The target is a SnoaL-like protein from Microbacterium agarici: MEINLPSDCGNAPRTIIVGEFVAKWAQGESDAVAEWLADEARWSIVGEGTHLGPRGSREAIPRITAERLDVLSIVAHGRFASCDGYLEAGTTRIAFSHVFRFAGASKSAKVAELRTYLVQTS

The starting binder is an 83-residue minibinder: SERLREFVAQVVEHLAALVVMAAEGDLPPDLVERVIRNHEELVELAFDRAGSPADELRREFRAVIEVLRRMVDEVAERRRRRQ

Here is the predicted structure of the unmutated complex.
């Protein structure tokens, strides 16, 4: 998989963590994604439903085997973060956004809430 | 269309929160403008799939985006004047 992360969104620890999270998510590595989810995490996929706990990663990984991930922006401040971009596989392109709320402000805090927007463009 | 309206409302809420953070000095306005543009593209793709029944919601969304853009532009202008 080709992975393109933005170079101009800062180097805060939370920004780096989000970049790692979205890369593992795009690769379909549900166990790696689950390590970042709090025990009581709520992961809402708009238009699909809400998944509870670290096992939610199994339901939230992309349904395509992506060949390319382009992350266009990463934003982080306090307990809040978000990222947006595209997944591509052949002629299939999925626009995505992830909005995170972490359980605390420390860099080791896990994700307490996650909202994902997905729109397939082809 | 209730699902699409909820989707759009949640995106607007997210973007509005980012604009507030920019106004408070917590985020760079250039970055927030980029996120607004990226989400506008994402939502427009959702509207394209929904077709003409969503035209009113599409117009409402575009109006809100213009307001948010103007607010971010004002934040960016204020920061330039203080430098």
């Amino acid at each position: 998989m080709e992975i393109n992360l933005p170079s101009d969104c800062g180097n805060a620890p939370r920004t780096i963590i989000v970049g790692e999270f979205v890369a593992k998510w795009a690769q379909g590595e549900s166990d790696a994604v689950a390590e970042w989810l709090a025990d009581e995490a709520r992961w809402s996929i708009v238009g699909e439903g809400t998944h509870l706990g670290p096992r939610g990663s199994r339901e939230a990984i992309p349904r395509i085997t992506a060949e390319r991930l382009d992350v266009l922006s990463i934003v982080a401040h306090g307990r809040f973060a978000s990222c947006d971009g595209y997944l591509e596989a052949g002629t299939t392109r999925i626009a995505f956004s992830h909005v995170f709320r972490f359980a605390g402000a420390s860099k080791s805090a896990k994700v307490a809430e996650l909202r994902t927007y997905l729109v397939q463009t082809s | 269309s209730e699902r699409l309206r909820e989707f759009v409302a949640q995106v607007v809420e997210h973007l509005a929160a980012l604009v507030v953070m920019a106004a408070e000095g917590d985020l760079p306005p250039d970055l927030v403008e980029r996120v607004i543009r990226n989400h506008e593209e994402l939502v427009e793709l959702a509207f394209d799939r929904a077709g003409s029944p969503a035209d009113e919601l599409r117009r409402e969304f575009r109006a809100v985006i213009e307001v948010l853009r103007r607010m971010v532009d004002e934040v960016a202008e204020r920061r330039r004047r203080r430098q």

The site lies mostly on the target's β-strands, where nonpolar and aromatic residues such as Val75, Phe80, Ala95, Tyr117 and Val119 mix with polar ones such as Ser82, Asp84 and Arg115. The binder meets it with helices 1 and 2 and the loop between them. All structures and outcomes here come from computation, not measurement. Each variant is compared with its parent, the best design so far, and all substitutions are in the binder.

What does Arg49Val mean for binding? Predicted binding is essentially unaltered. Binder Arg49, in helix 2, hydrogen-bonds to the backbone of target Gln120, which valine only grazes. The bond may be dispensable, or offset by new contacts such as a salt bridge from binder Glu13 to target Arg115. The starting design remains the parent.

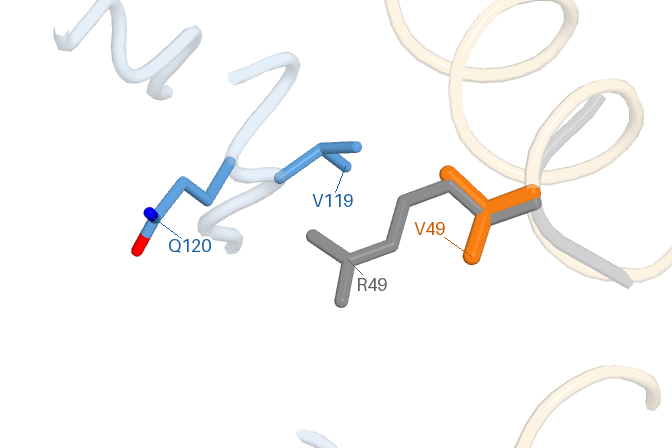
Arg49Val, with the old side chain gray, the new one orange, and target Val119 and Gln120 blue. Here and below, any dashes link polar atoms that lie close in one sampled model; only those that persist from model to model count as bonds in the text.

Were the binder to carry Asn38Leu and Glu41Trp, how would it fare? Likely far worse than the parent. In helix 2, Asn38 hydrogen-bonds to target Asp84, and Glu41 to target Tyr86. With hydrophobic side chains in their place, the binder cannot be reliably positioned. Lost hydrogen bonds or tryptophan's bulk could be responsible, but the two substitutions cannot be judged separately.

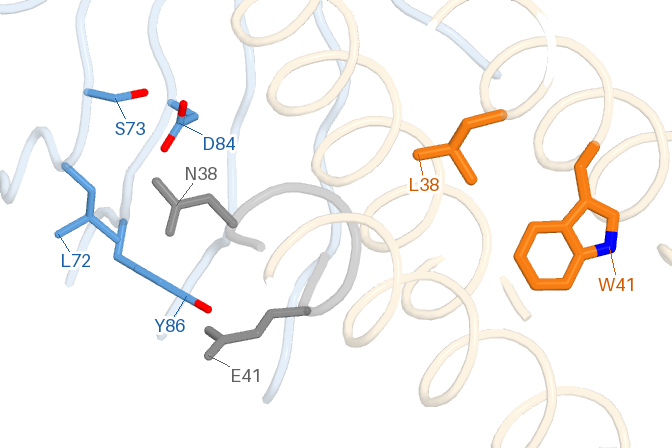
Asn38Leu and Glu41Trp laid onto the parent's pose, with target Leu72, Ser73, Asp84 and Tyr86.

Does Ala46Val reduce affinity for the target? Yes, predicted affinity falls sharply. The small alanine in helix 2 rests against target Val119, whereas the larger valine hardly meets it, and binder Phe7 loses its contact with Val119 too. A branched side chain probably keeps the helices from settling closely here.

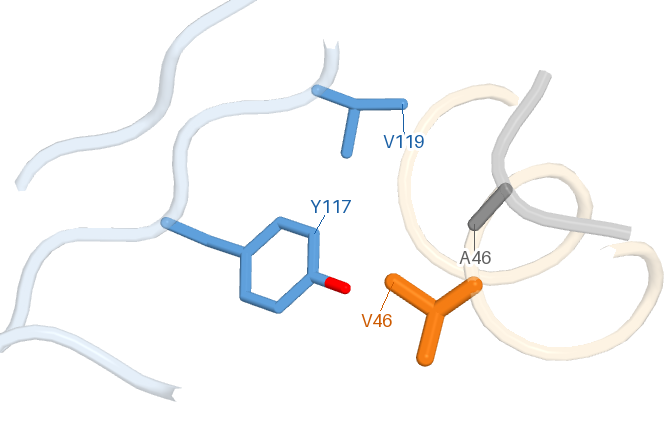
Ala46Val beside target Tyr117 and Val119.

Is Phe7Pro harmful or helpful? Very harmful, according to the prediction. Binder Phe7, in helix 1, lies against target Val46, Tyr117 and Val119, while proline makes only a backbone hydrogen bond to Tyr117. Losing the ring's broad nonpolar contact is a likely cause, and proline may also distort the helix.

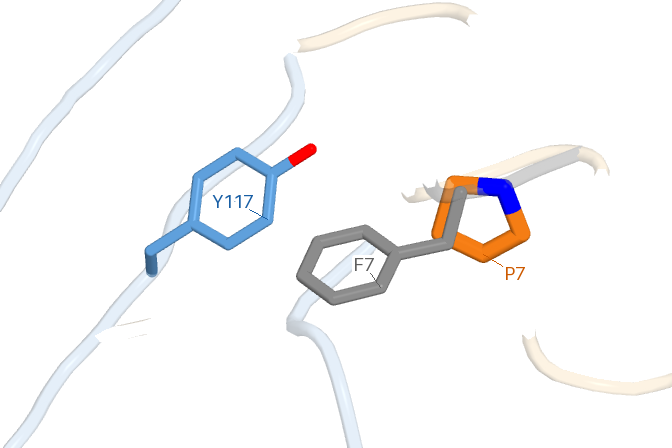
Phe7Pro near target Tyr117, with the parent laid onto the variant's pose.

What is the binding consequence of His14Leu? Predicted binding is enhanced. Both side chains reach from helix 1 to target Phe80 and Val99, and leucine plausibly suits these nonpolar partners better than the more polar histidine does. Binder Leu31 also gains contact with target Cys9. This variant becomes the parent.

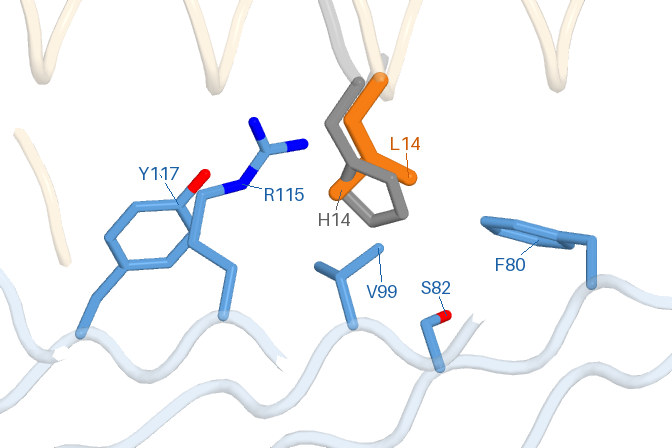
His14Leu among target Phe80, Ser82, Val99, Arg115 and Tyr117.

How would a binder with Leu31Asn and Leu45Val compare? It is expected to fare far worse. Both positions are in helix 2. Leu31 contacts target Cys9 and Val75, but asparagine only brushes target Asp8 and Val75. Valine at 45 keeps leucine's contact with target Thr121 and adds Val119. The binder shifts, and its Glu41 loses a hydrogen bond to target Tyr86. The lost nonpolar contact at 31 is a plausible cause, though neither substitution is tested alone.

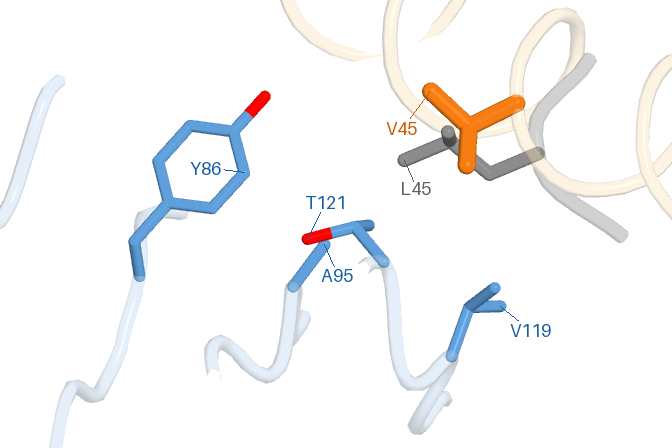
Leu45Val with target Tyr86, Ala95, Val119 and Thr121.

Does Leu42Arg raise or lower affinity? Modelled affinity drops steeply. Binder Leu42, in helix 2, sits against target Ala95 and Val119, and with arginine no dependable binding arrangement emerges. A long, charged side chain is probably costly to bury on this nonpolar patch.

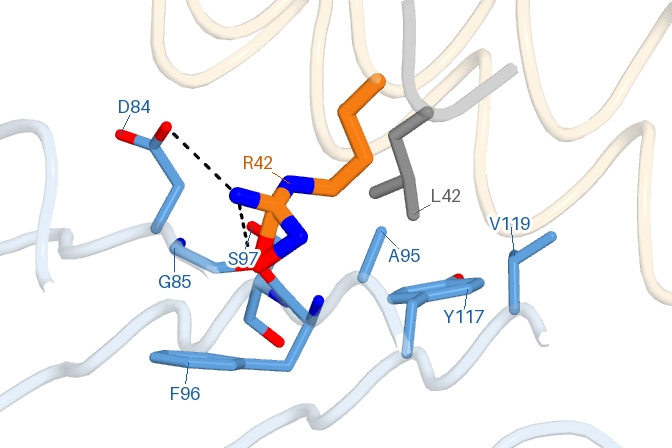
Leu42Arg with target residues including Ala95, Phe96, Tyr117 and Val119.

Does Leu27Asp help or hurt? It appears to hurt predicted binding badly. Leu27, in the binder's loop, contacts target Val75, whereas aspartate just skims target His77. Binder Asp26 also loses His77, and binder Glu41 its bond to target Tyr86. The Val75 contact disappears harmlessly in the Arg49Val variant, so the trouble may instead be a second negative charge beside Asp26.

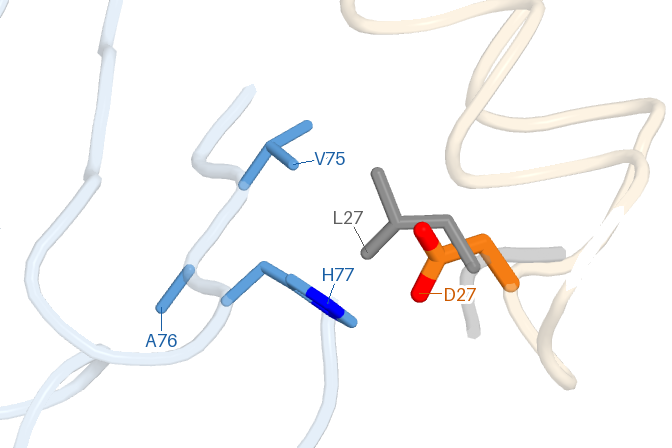
Leu27Asp near target Val75, Ala76 and His77.

What does Val11Ala do to binding? Computed binding improves. Valine in helix 1 leans on target Tyr117, which alanine scarcely reaches. However, binder Gln10 gains a backbone hydrogen bond to Tyr117 and a contact with target Val46, and binder Leu14 now meets Tyr117 too. The smaller residue may let the helix settle better, outweighing contacts lost at target Val75 and His77. Val11Ala joins His14Leu in the parent.

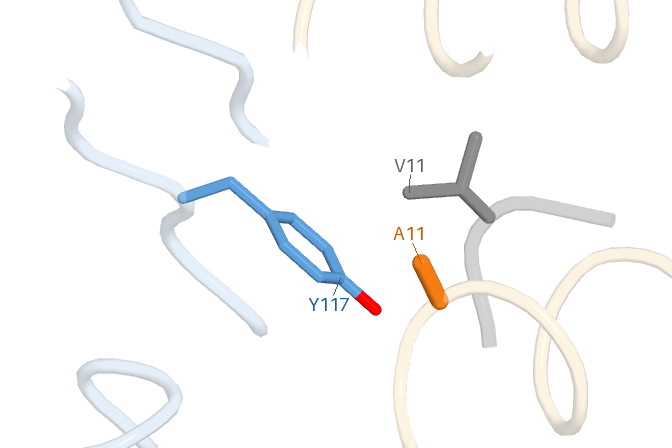
Val11Ala beside target Tyr117.

Were the binder to carry Leu14Asp and Asn38Gln, how would it do? Likely better than the parent. Binder Leu14 touches target Val99 and Tyr117, while aspartate forms a salt bridge with target Arg115 and a hydrogen bond to Tyr117. Position 14 thus seems able to use either nonpolar or charged neighbours. At 38, asparagine hydrogen-bonds to target Ser73 and Asp84, while the longer glutamine bonds to Ser73 and Ser82 and lies along Ser82, Cys83 and Asp84. Either substitution or both could supply the gain, and both pass into the new parent.

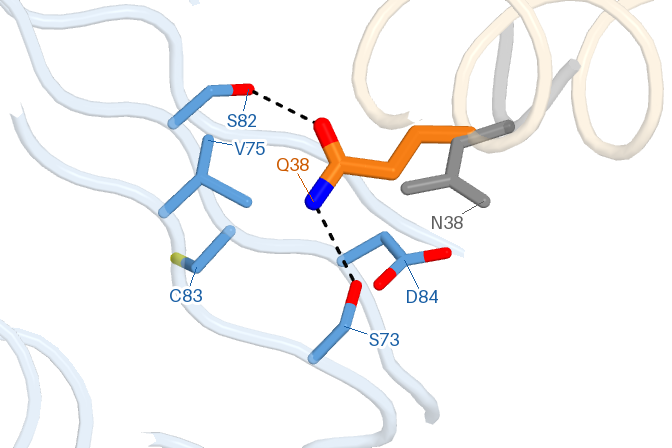
Asn38Gln with target Ser73, Val75, Ser82, Cys83 and Asp84.

Does Arg49Val reduce affinity in this parent? No, predicted affinity seems steady. Arginine's bond to the backbone of target Gln120 and its contact with Thr121 give way to glancing contacts, while binder Leu42 gains target Ser97. The same outcome in a different background suggests that this arginine adds little. The parent stands.

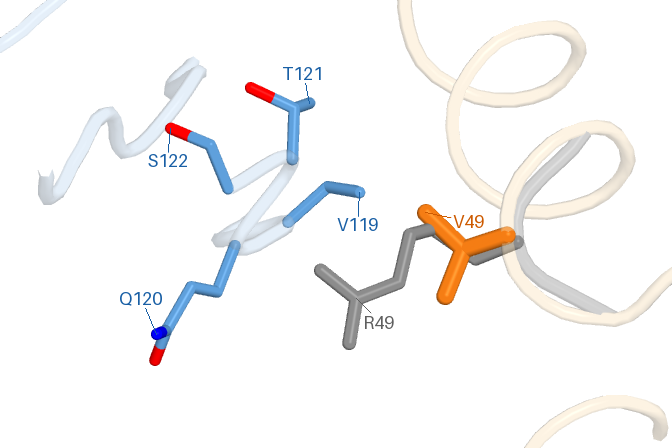
Arg49Val with target Val119, Gln120, Thr121 and Ser122.

Is Val12Ile helpful or harmful? Neither, by the prediction. Although position 12 is in helix 1, neither side chain keeps any lasting contact with the target, so the extra carbon presumably has nothing to engage. The substitution is not kept.

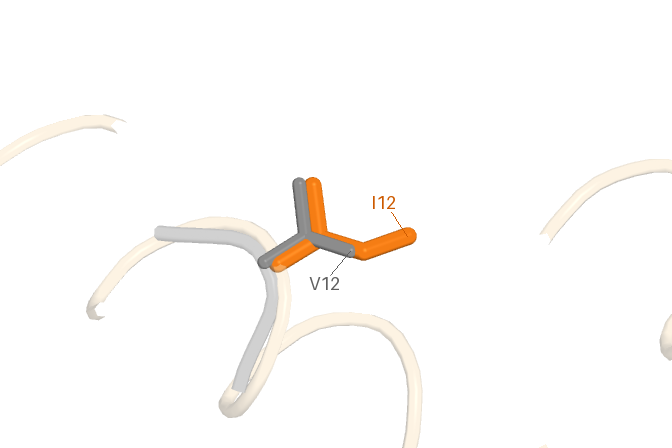
Val12Ile, with no target residue close enough to be drawn.

How does Asp26Ser affect binding? Modelled binding is about the same. Either residue in this binder loop only grazes target His77, suggesting that the charge matters little. Binder Gln38 loses some contact with target Ser82 and Cys83 at no evident cost, and the parent is unchanged.

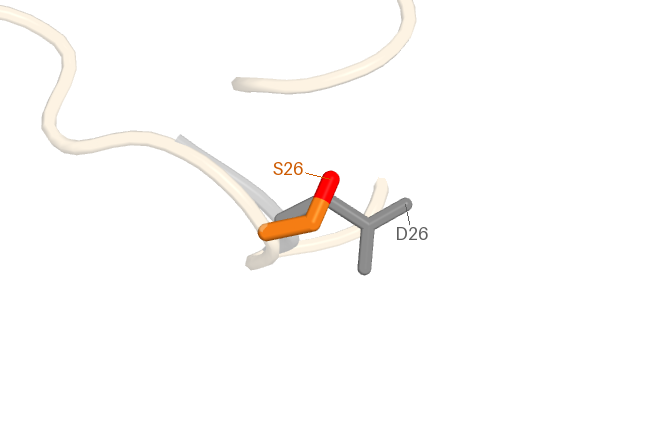
Asp26Ser, with no target residue near enough to show.

How would the binder fare with His39Leu and Val72Thr? Likely on par with the parent, which is retained. Binder His39, in helix 2, hydrogen-bonds to target Ser97 and touches Tyr117, and leucine keeps only the Tyr117 contact. Binder position 72, in helix 3, has no consistent target contact before or after. The bond to Ser97 therefore looks dispensable.

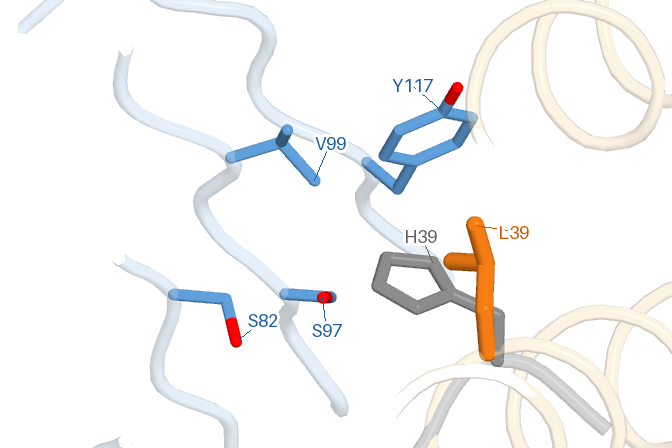
His39Leu with target Ser82, Ser97, Val99 and Tyr117.

Do Asp26Val and Leu42Gln together change affinity? Yes, predicted affinity decreases greatly. Binder Asp26 hardly engages the target, but Leu42 nestles among target Ala95, Phe96, Tyr117 and Val119. The variant cannot be placed on the target with confidence. Since 26 tolerates serine and 42 rejects arginine, polar glutamine on this hydrophobic patch is the likelier cause, although valine could contribute.

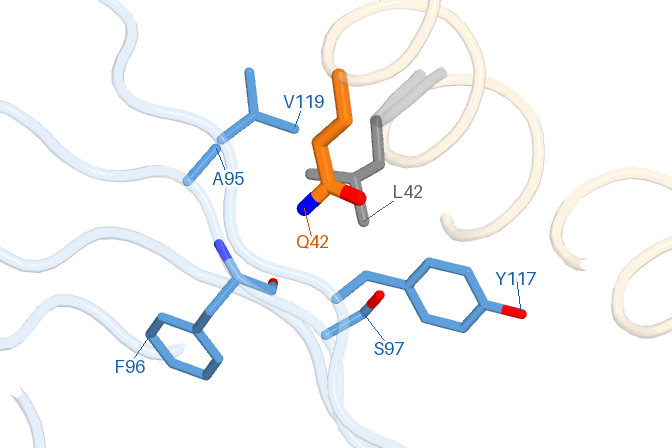
Leu42Gln with target Ala95, Phe96, Ser97, Tyr117 and Val119.

Does Gln38Ser harm or help? Neither, apparently, as computed binding holds level. Serine gives up glutamine's hydrogen bonds to target Ser73 and Ser82 but makes one to target Asp84, while nearby helix 2 residues lose some contacts. This polar patch seems to offer alternative partners to side chains of different lengths. The parent keeps glutamine.

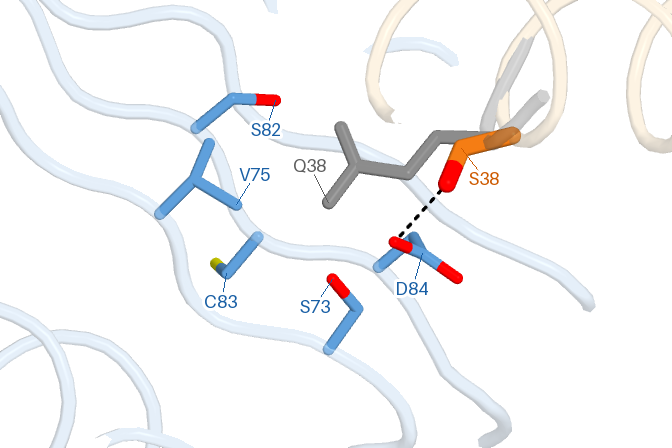
Gln38Ser with target Ser73, Val75, Ser82, Cys83 and Asp84.

What follows for binding from Leu42Tyr with Arg49Leu? Predicted binding is much reduced. Tyrosine retains target Ala95 and Phe96, reaches Asp84 and hydrogen-bonds to the backbone of Gly85 and Phe96, but loses leucine's contacts with Tyr117 and Val119. Leucine at 49 loses the bond to target Gln120, and binder Ala11 loses its backbone bond to Tyr117. Because 49 tolerates valine, the bulky tyrosine is the stronger suspect despite its new hydrogen bonds, though it is not tested alone.

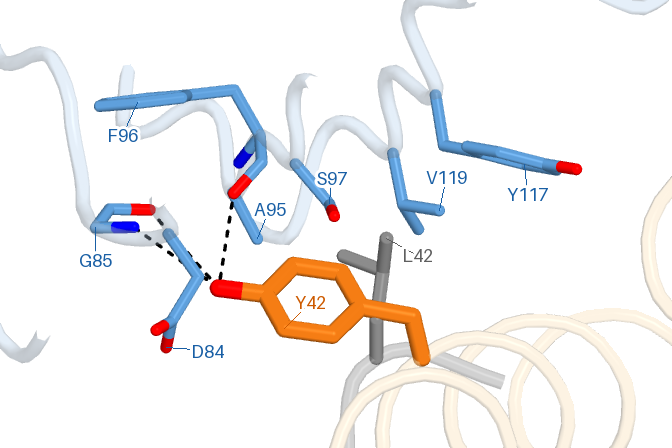
Leu42Tyr with target residues including Asp84, Gly85, Ala95, Phe96 and Val119.

The best design overall carries Val11Ala, His14Asp (by way of leucine) and Asn38Gln. It is predicted to bind far better than the starting design, and its interface is modelled with confidence.

Its sequence is: SERLREFVAQAVEDLAALVVMAAEGDLPPDLVERVIRQHEELVELAFDRAGSPADELRREFRAVIEVLRRMVDEVAERRRRRQ

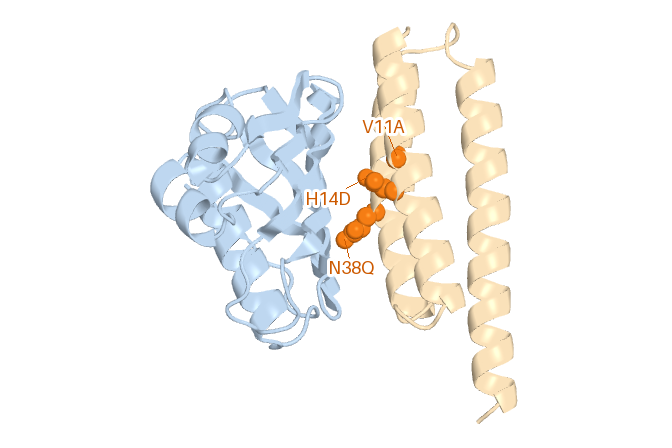
The whole final complex, with the target pale blue, the binder pale orange and the side chains that differ from the start as orange spheres.

The predictions favor a binder that covers the surface around target Tyr117 and Val119 with well-fitted nonpolar side chains: phenylalanine at binder position 7, leucine at 42, and alanine rather than valine at 11 and 46. They also favor keeping binder Leu27 and, less certainly, Leu31 near target Val75 and His77. Binder position 14 does well with leucine against target Val99 or, alongside Gln38, with aspartate paired to target Arg115. Position 38 appears to suit a hydrogen-bonding side chain, with glutamine and serine about equal, while 12, 26, 39, 49 and 72 each accept a replacement with little predicted effect.

The changes to avoid are proline at 7, added bulk at 46, aspartate at 27, and arginine at 42, probably along with other polar or oversized residues there. Making both 38 and 41 hydrophobic, opposite target Asp84 and Tyr86, is also strongly disfavored.